# Shaping a Minibinder Against SecB

The target was the preprotein translocase subunit SecB from Eubacterium, and the starting design was a helical minibinder of 92 residues. All structures and binding effects described here were computed, and none was measured.

Target sequence: MGELTFKGLKVDELDLTNKIEGQVELDISQRASFNVKYSNDNLHCMANLTIDMMEKTHPMDFNFKISATALFDCEEGMDKKEIHKKAYDEIYPHVRALVITFMVNSGLPPIVIPKVKMDESNIKIEENKKIEDNNLYS

Starting binder sequence: SEYYNRVRLFLESFRKMTDPEEVKRDVNSLKRVASWHAEDAKEEGDEELEKLLRSLAKVFEELAKTDDEDKIKELVKEAREYADKIEAVLNQ

Here is the predicted structure of the unmutated complex.
């Protein structure tokens, strides 16, 4: 049984348009994407979680995006499907907390992003890509 | 369909921005919403609508990169032409 060691989180993008004024009922659509990219030796990986939101009828009045990347050290020989699940379980609470905090401080209700259950049916294994480690380990 | 109506509402919001500088000020939201609707079209299997919405989003992306007044007017005109094409698809 391998271990995944969380090394840090970086918010890559955060964009908010909030033209909501007064007391209005919001109907929010959300989209999420999650992927993991591995170093050439498979000993490090980067997991990205991106959340997009908008008001369904008036998307120009409210829309939001956050993209965050978590860096991990991977024990040698870990199954990539296991890494994918564990990385998601690690990054999700960070992004959830950021979204709630940012919404409340923007005069909006706390919006909780849904947690997706990661299983074999919805996990995609990406090709190994070279990661520039000097940007991640500073 | 309800999806088509949401795209129409977005296009109506965009068309009300008659001043090119107003479009420039909201360009990041315009790009994000166009991209969102393009992804919806992809999920619905509507390849023609998807391609038009992604082209519109790309015009907004280019608009975000320039402060040249003449280029802004040119890109806003191009965006309005894509909006016309999208509307034609919605009314088929």
């Amino acid at each position: 049984m391998g271990e995944l060691t969380f090394k840090g989180l970086k918010v890559d993008e955060l964009d908010l348009t909030n033209k909501i004024e007064g007391q209005v009922e919001l109907d929010i659509s959300q989209r999420a994407s999650f992927n993991v990219k591995y170093s050439n030796d498979n000993l490090h990986c980067m997991a990205n979680l991106t959340i997009d939101m908008m008001e369904k009828t008036h998307p120009m009045d409210f829309n939001f995006k956050i993209s965050a990347t978590a860096l991990f050290d991977c024990e040698e020989g870990m199954d990539k499907k296991e890494i994918h699940k564990k990385a998601y379980d690690e990054i999700y609470p960070h992004v959830r907390a950021l979204v709630i905090t940012f919404m409340v401080n923007s005069g909006l209700p706390p919006i909780v992003i849904p947690k997706v259950k990661m299983d074999e049916s919805n996990i995609k294994i990406e090709e190994n890509k070279k990661i520039e480690d000097n940007n991640l380990y500073s | 369909s309800e999806y088509y109506n949401r795209v129409r509402l977005f296009l109506e919001s965009f068309r009300k921005m008659t001043d090119p500088e107003e479009v420039k000020r909201d360009v990041n939201s315009l790009k994000r919403v166009a991209s969102w609707h393009a992804e919806d079209a992809k999920e619905e299997g509507d390849e023609e609508l998807e391609k038009l919405l992604r082209s519109l989003a790309k015009v907004f992306e280019e608009l975000a990169k320039t402060d040249d007044e003449d280029k802004i007017k040119e890109l806003v005109k191009e965006a309005r032409e894509y909006a016309d094409k999208i509307e034609a698809v919605l009314n088929q």

The binder lay across several target strands and adjoining loops. From its first helix, Arg6, Leu9 and Phe10 met the target's loop residues Lys56, Thr57 and Met60, respectively. In its second helix, Trp36 covered target Ser29 to Arg31 and Asp52 to Met54, while Ser29, Leu30 and Val33 lay near target Pro59 and Met60. Salt bridges joined binder Asp26 to target Lys19, binder Arg32 to target Asp15, and binder Asp40 and Glu43 to target Arg31.

Each mutant carried substitutions in the binder and was compared with the parent sequence, meaning the best design up to that point.

## 1. Mutant F10R/L30F

The predicted result of F10R/L30F was a large loss of binding relative to the parent sequence. Both original side chains had rested against target Met60. Phe30 still did, but Arg10 found no stable partner, and binder Arg6 left target Lys56. A charged group is probably a poor replacement for a ring beside methionine, although the added bulk at position 30 may also have mattered.

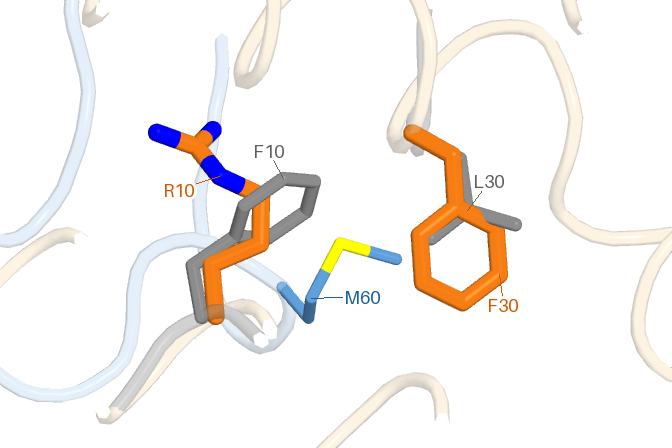
F10R/L30F is shown beside target Met60, with old side chains in gray, new ones in orange and target residues in blue. Each close-up shows one of several predicted models, with close polar atoms joined by dashes; the text goes by what most predictions agree on, which may be fewer bonds.

## 2. Mutant R6A/D26S

R6A/D26S made the modelled interaction weaker. Ala6 lost the contact that arginine had made with target Lys56 despite their like charges. Ser26 only grazed target Lys19 and Met60, giving up the salt bridge to Lys19. Either shortening could explain the decline.

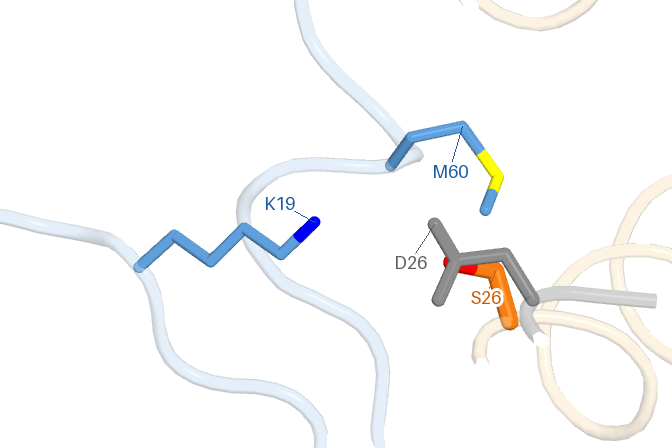
D26S is shown with target Lys19 and Met60.

## 3. Mutant S29A/W36F

With S29A/W36F, predicted affinity rose. Binder Ala29 stayed against target Met60 but lost serine's hydrogen bonds to target Thr17 and Asn63. Phe36 covered the same patch as tryptophan except for target Met53, and binder Val33 gained contact with target Met60 and Asn63. The smaller side chains may have let the helix settle more snugly. This mutant became the parent sequence.

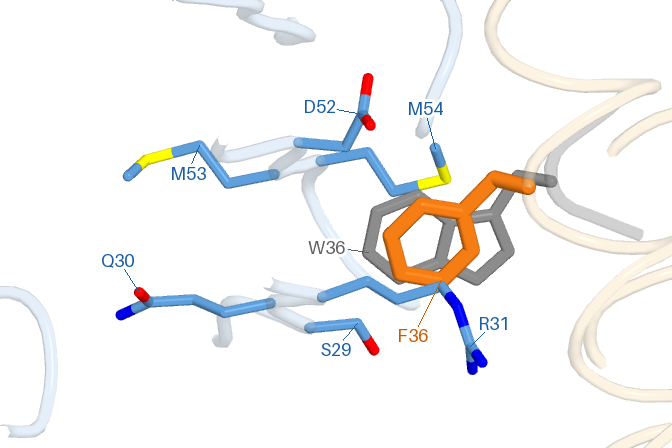
W36F is shown against target Ser29 to Arg31 and Asp52 to Met54.

## 4. Mutant R32M/V33R

Under R32M/V33R, computed affinity moved sharply downward, and no reliable binding arrangement emerged. In the parent sequence, Arg32 paired with target Asp15 and hydrogen-bonded to target Thr17 and Asn63, a network methionine cannot reproduce. Val33 had sat among target Met54, Pro59, Met60 and Asn63, a largely nonpolar site that probably accommodates arginine poorly.

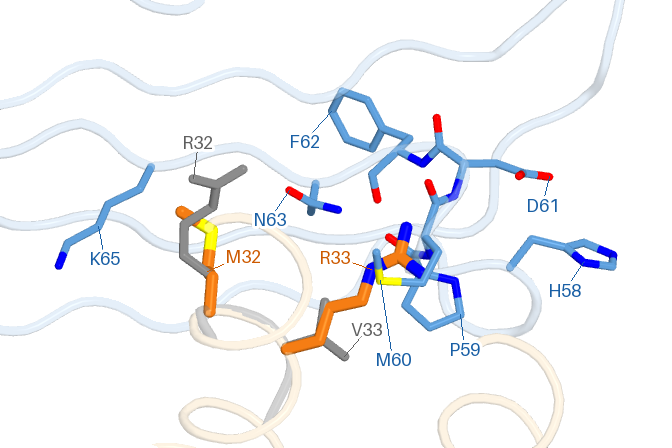
R32M/V33R is laid onto the earlier design's pose, near target Pro59, Met60, Asn63 and Lys65.

## 5. Mutant L9E/F10L/L30K/V33L

For predicted binding, L9E/F10L/L30K/V33L was very harmful. The mutant could not be placed on the target with confidence. All four original residues had touched the target loop containing Thr57, Pro59 and Met60. Adding charges while reshaping the remaining nonpolar side chains plausibly spoiled that fit.

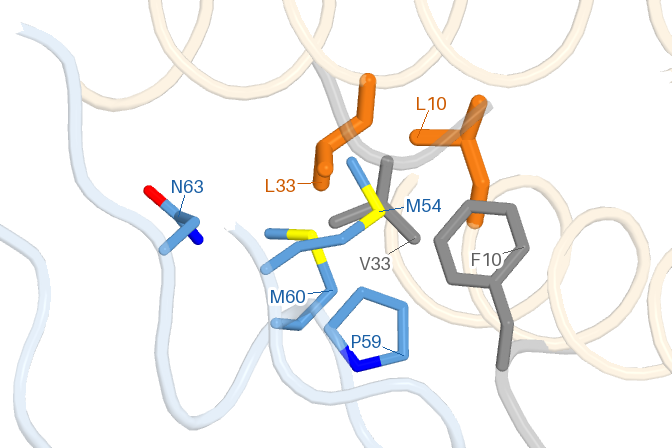
V33L and F10L are shown with target Met54, Pro59, Met60 and Asn63.

## 6. Mutant L9N/H37L

L9N/H37L gave a gain in predicted binding. Asn9 kept leucine's contact with target Thr57 and added a hydrogen bond to the backbone of target Lys56. Leu37 rested against target Met54, which histidine had only brushed. Binder Glu2 also gained a salt bridge to Lys56, and binder Arg6 reached Met54, while binder Val33 lost Met54 and Met60.

An amide suits an exposed loop backbone and leucine suits methionine, so both substitutions may have helped. This mutant became the parent sequence.

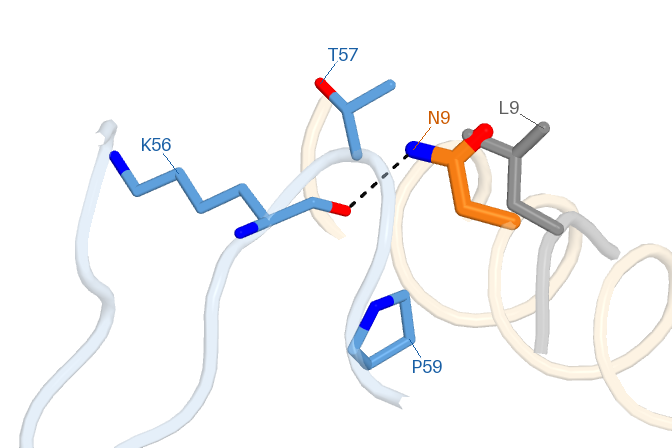
L9N is shown with target Lys56, Thr57 and Pro59.

## 7. Mutant F10I/A29M/F36L/E39K

F10I/A29M/F36L/E39K made the modelled interaction much weaker, leaving no dependable model of the complex. The substitutions removed the rings facing target Met60 and the strands, and enlarged binder Ala29, another neighbour of Met60. They also put a positive charge where Glu39 had touched target Arg31, inviting repulsion. Their effects could not be separated.

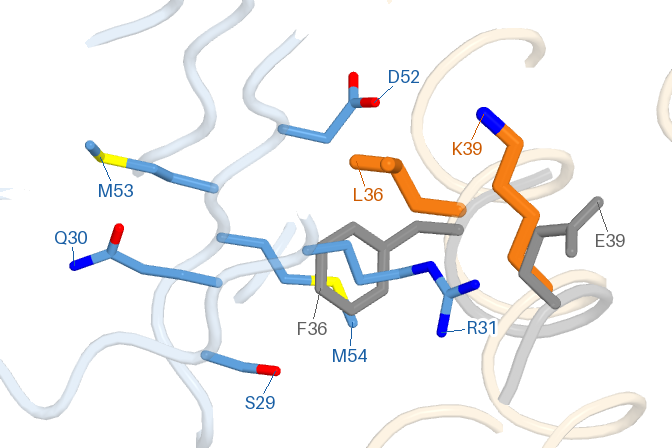
F36L and E39K are shown with target Ser29 to Arg31 and Asp52 to Met54.

## 8. Mutant D26Y/V33W

With D26Y/V33W, expected affinity fell steeply. Tyr26 traded the salt bridge with target Lys19 for contact with target Met60. Trp33 touched target Met54, Pro59 and Met60, whereas valine had touched Pro59 and Asn63. Binder Arg32 gained a salt bridge to target Asp52, but binder Glu2 and Asn9 lost their bonds to target Lys56. The bulky rings may have displaced the binder, gaining local contacts at the first helix's expense.

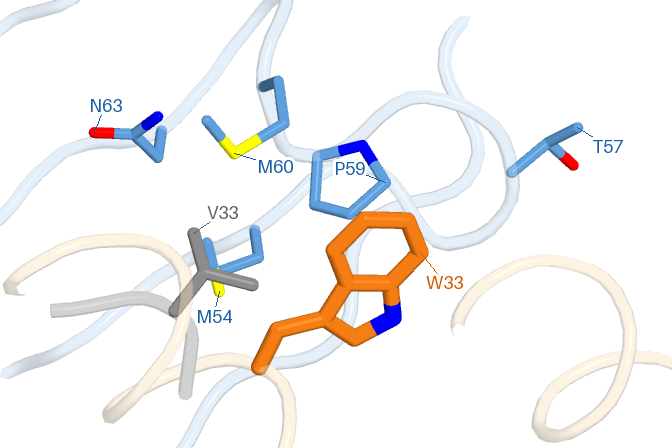
V33W is shown among target Met54, Thr57, Pro59, Met60 and Asn63.

## 9. Mutant R6S/L37F/E39P/E43A

Under R6S/L37F/E39P/E43A, computed affinity moved downward. Ser6 hydrogen-bonded to the backbone of target Lys56 but lacked arginine's packing against target Met54 and Lys56. Phe37 still met Met54, and Pro39 still met target Arg31, though proline tends to disturb a helix. Ala43 lost the salt bridge to Arg31, another plausible cost.

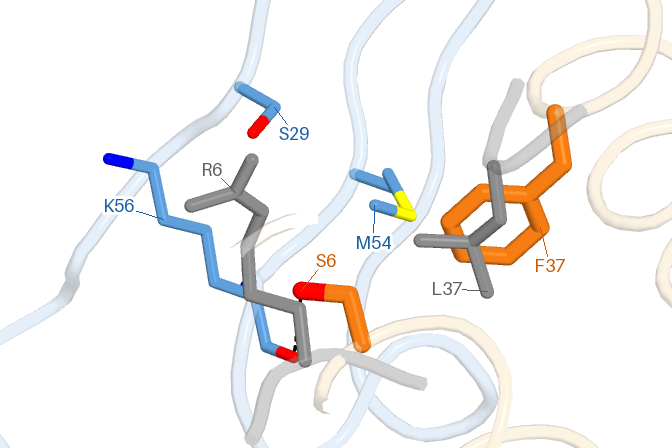
R6S and L37F are shown with target Ser29, Met54 and Lys56.

## 10. Mutant R6D/L30Y/R32Y/E39D

For predicted binding, R6D/L30Y/R32Y/E39D was severely harmful, and the binder's position became uncertain. Tyrosine could not replace the salt bridge from Arg32 to target Asp15, and a ring at position 30 may have crowded target Met60. The aspartates shortened side chains that had reached target Met54 and Lys56 from position 6, and target Arg31 from position 39.

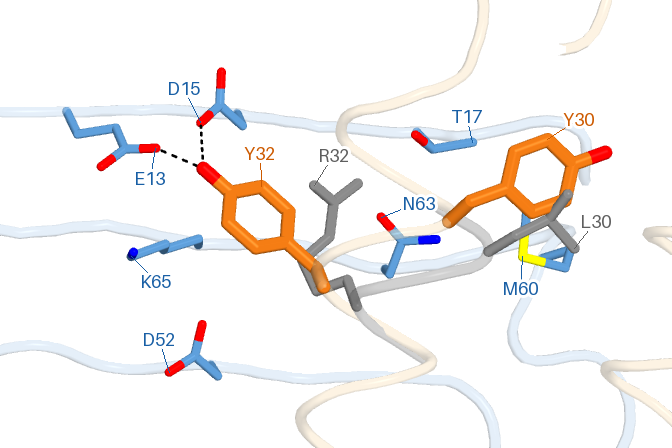
R32Y and L30Y are shown with target Asp15, Thr17, Met60, Asn63 and Lys65.

## 11. Mutant R6M/S13G/L30A/E43D

The predicted result of R6M/S13G/L30A/E43D was a gain over the parent sequence. Met6 kept arginine's contacts with target Met54 and Lys56, without placing a positive charge beside the lysine. Ala30 still touched target Met60, while Gly13 touched it only lightly and binder Ala29 lost it. Asp43 retained the salt bridge to target Arg31 and added a hydrogen bond to target Ser138. Binder Asn9 also reached target Pro59.

Reduced repulsion, more room around Met60 and the new hydrogen bond were all possible contributors. This mutant became the parent sequence.

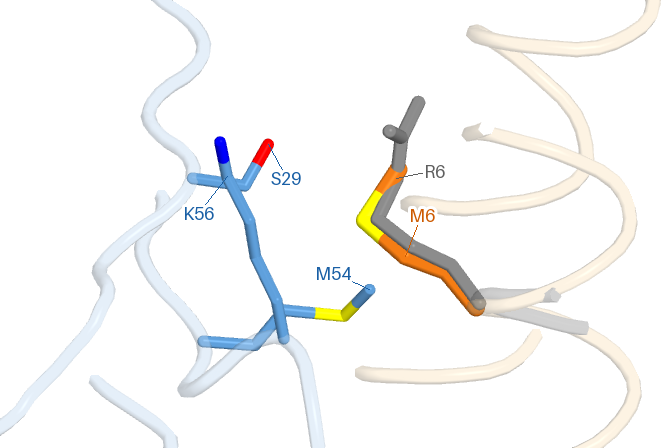
R6M is shown with target Ser29, Met54 and Lys56, with the old binder laid onto the new pose.

## 12. Mutant R15Y/D26N

R15Y/D26N made the modelled interaction neither stronger nor weaker. Binder position 15 had no lasting target contact with either side chain. Asn26 replaced the salt bridge to target Lys19 with a hydrogen bond, suggesting that a neutral polar partner could suffice. The parent sequence was retained.

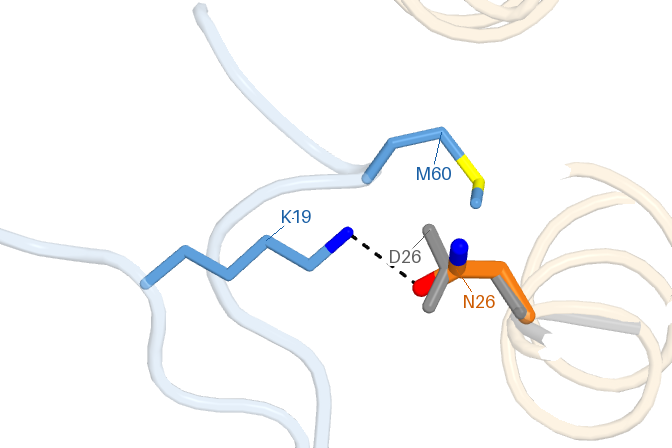
D26N is shown with target Lys19 and Met60.

## 13. Mutant D26K/R32L/F36L/E39D

With D26K/R32L/F36L/E39D, predicted affinity fell. Lys26 lost the pairing with target Lys19, which shares its charge. Leu32 lay against target Asp52 and Asn63 to Lys65 but gave up arginine's salt bridge and hydrogen bonds. Leu36 no longer reached target Ser29 or Gln30. Asp39 gained a salt bridge to target Arg31, apparently too little to compensate.

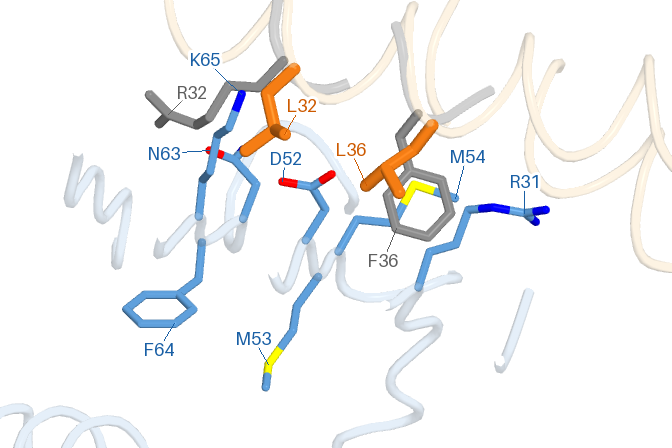
F36L and R32L are shown with target Arg31, Asp52 to Met54 and Asn63 to Lys65.

## 14. Mutant F36Q/D43T

Under F36Q/D43T, computed affinity declined. Gln36 kept target Arg31, Asp52 and Met54 but lost target Ser29, Gln30 and Met53. Thr43 lost aspartate's bonds to target Arg31 and Ser138. Both reduced coverage and lost charge pairing probably contributed.

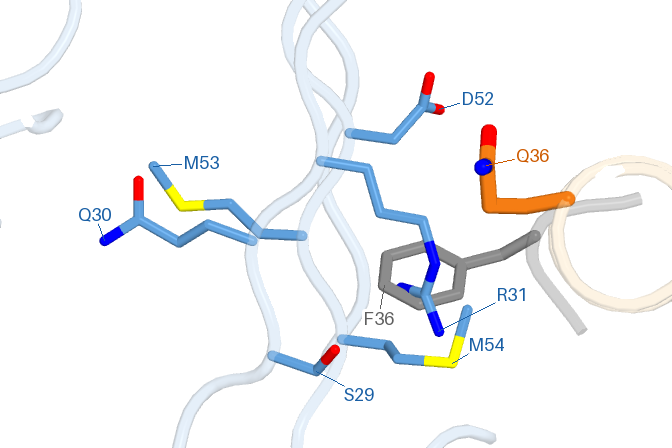
F36Q is shown against target Ser29 to Arg31 and Asp52 to Met54.

## 15. Mutant M6Y/F10I/V33L/E39W

For predicted binding, M6Y/F10I/V33L/E39W was very harmful, and no trustworthy placement was found. Large rings replaced Met6, beside target Met54 and Lys56, and Glu39, beside target Arg31. The other substitutions were chemically mild but reshaped the surface facing target Pro59 and Met60. As in mutant 5, keeping positions 10 and 33 nonpolar did not guarantee a fit.

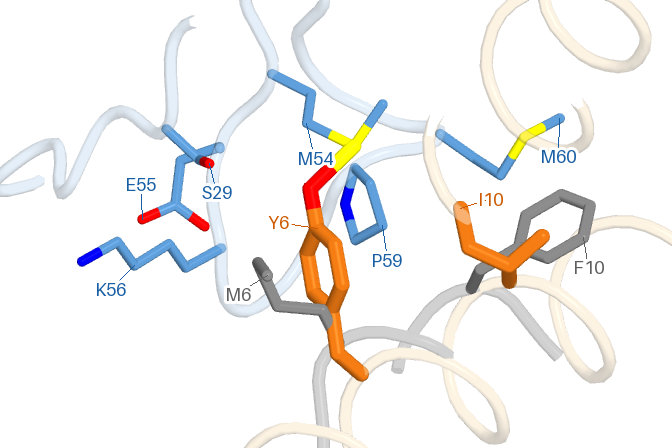
M6Y and F10I are shown with target Met54, Lys56, Pro59 and Met60.

## 16. Mutant E2K/F36Y

The predicted result of E2K/F36Y was parity with the parent sequence. Lys2 turned a salt bridge with target Lys56 into a meeting of like charges. Tyr36 kept most of phenylalanine's contacts and added hydrogen bonds to target Ser29 and the backbone of Gln30, while binder Glu39 gained a salt bridge to target Arg31. Gains and losses may have cancelled, or each may have been small. The parent sequence stayed unchanged.

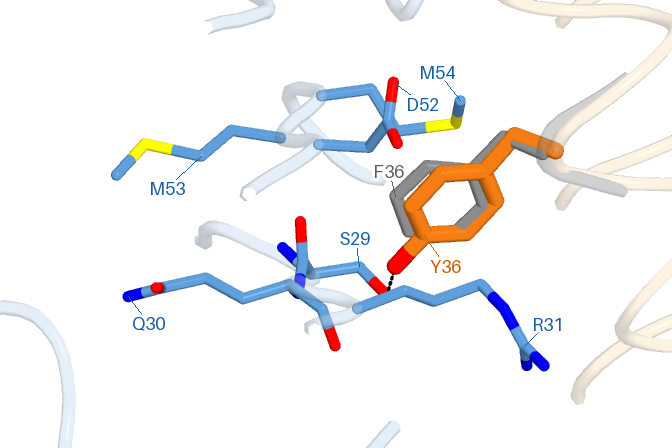
F36Y is shown against target Ser29 to Arg31 and Asp52 to Met54.

## 17. Mutant F36M/L37M

F36M/L37M made the modelled interaction weaker. Met36 touched the same target residues as phenylalanine, and Met37 still met target Met54, so the contacts did not explain the loss. Flexible methionines may cost more to hold in place.

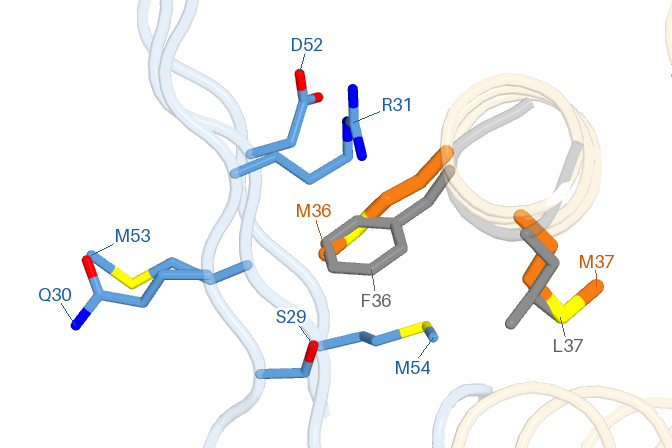
F36M/L37M is shown against target Ser29 to Arg31 and Asp52 to Met54.

## What the target wants from a binder

The best design was mutant 11, which carried R6M/L9N/S13G/S29A/L30A/W36F/H37L/E43D. It was predicted to bind far better than the starting design, and its interface was modelled with confidence.

Final binder sequence: SEYYNMVRNFLEGFRKMTDPEEVKRDVNAAKRVASFLAEDAKDEGDEELEKLLRSLAKVFEELAKTDDEDKIKELVKEAREYADKIEAVLNQ

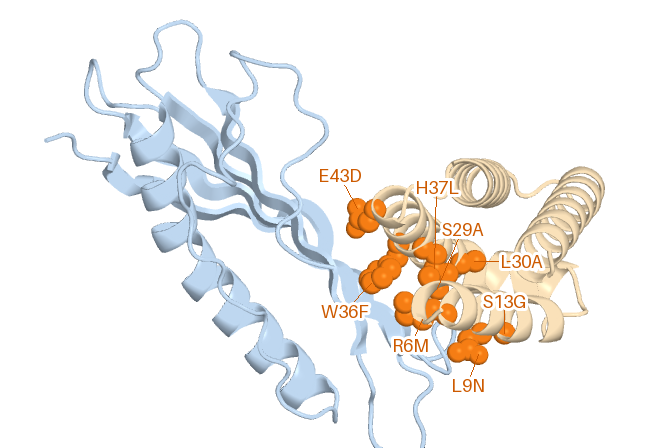
The whole final complex is shown with the target in pale blue, the binder in pale orange and side chains that differ from the start as orange spheres.

Because substitutions always came in groups, preferences at single positions remained inferences. Over the target's strands, the predictions favored phenylalanine at binder position 36, with tyrosine a plausible alternative, and leucine at 37 against target Met54. Along the target loop from Lys56 to Met60, they favored binder Met6, Asn9, Phe10 and Val33, with small residues at 13, 29 and 30.

Around this core, the predictions favored binder Arg32 for target Asp15, Thr17 and Asn63, and aspartate or asparagine at 26 for target Lys19. Target Arg31 was best met by acidic residues: binder Glu39, Asp43 and Asp40, the last of which was never varied.

The predictions argued against replacing binder Phe10, Arg32 or Val33, putting large side chains at position 30, removing the ring at 36, or neutralizing position 43. Every mutant that did any of these was predicted to bind worse than its parent sequence.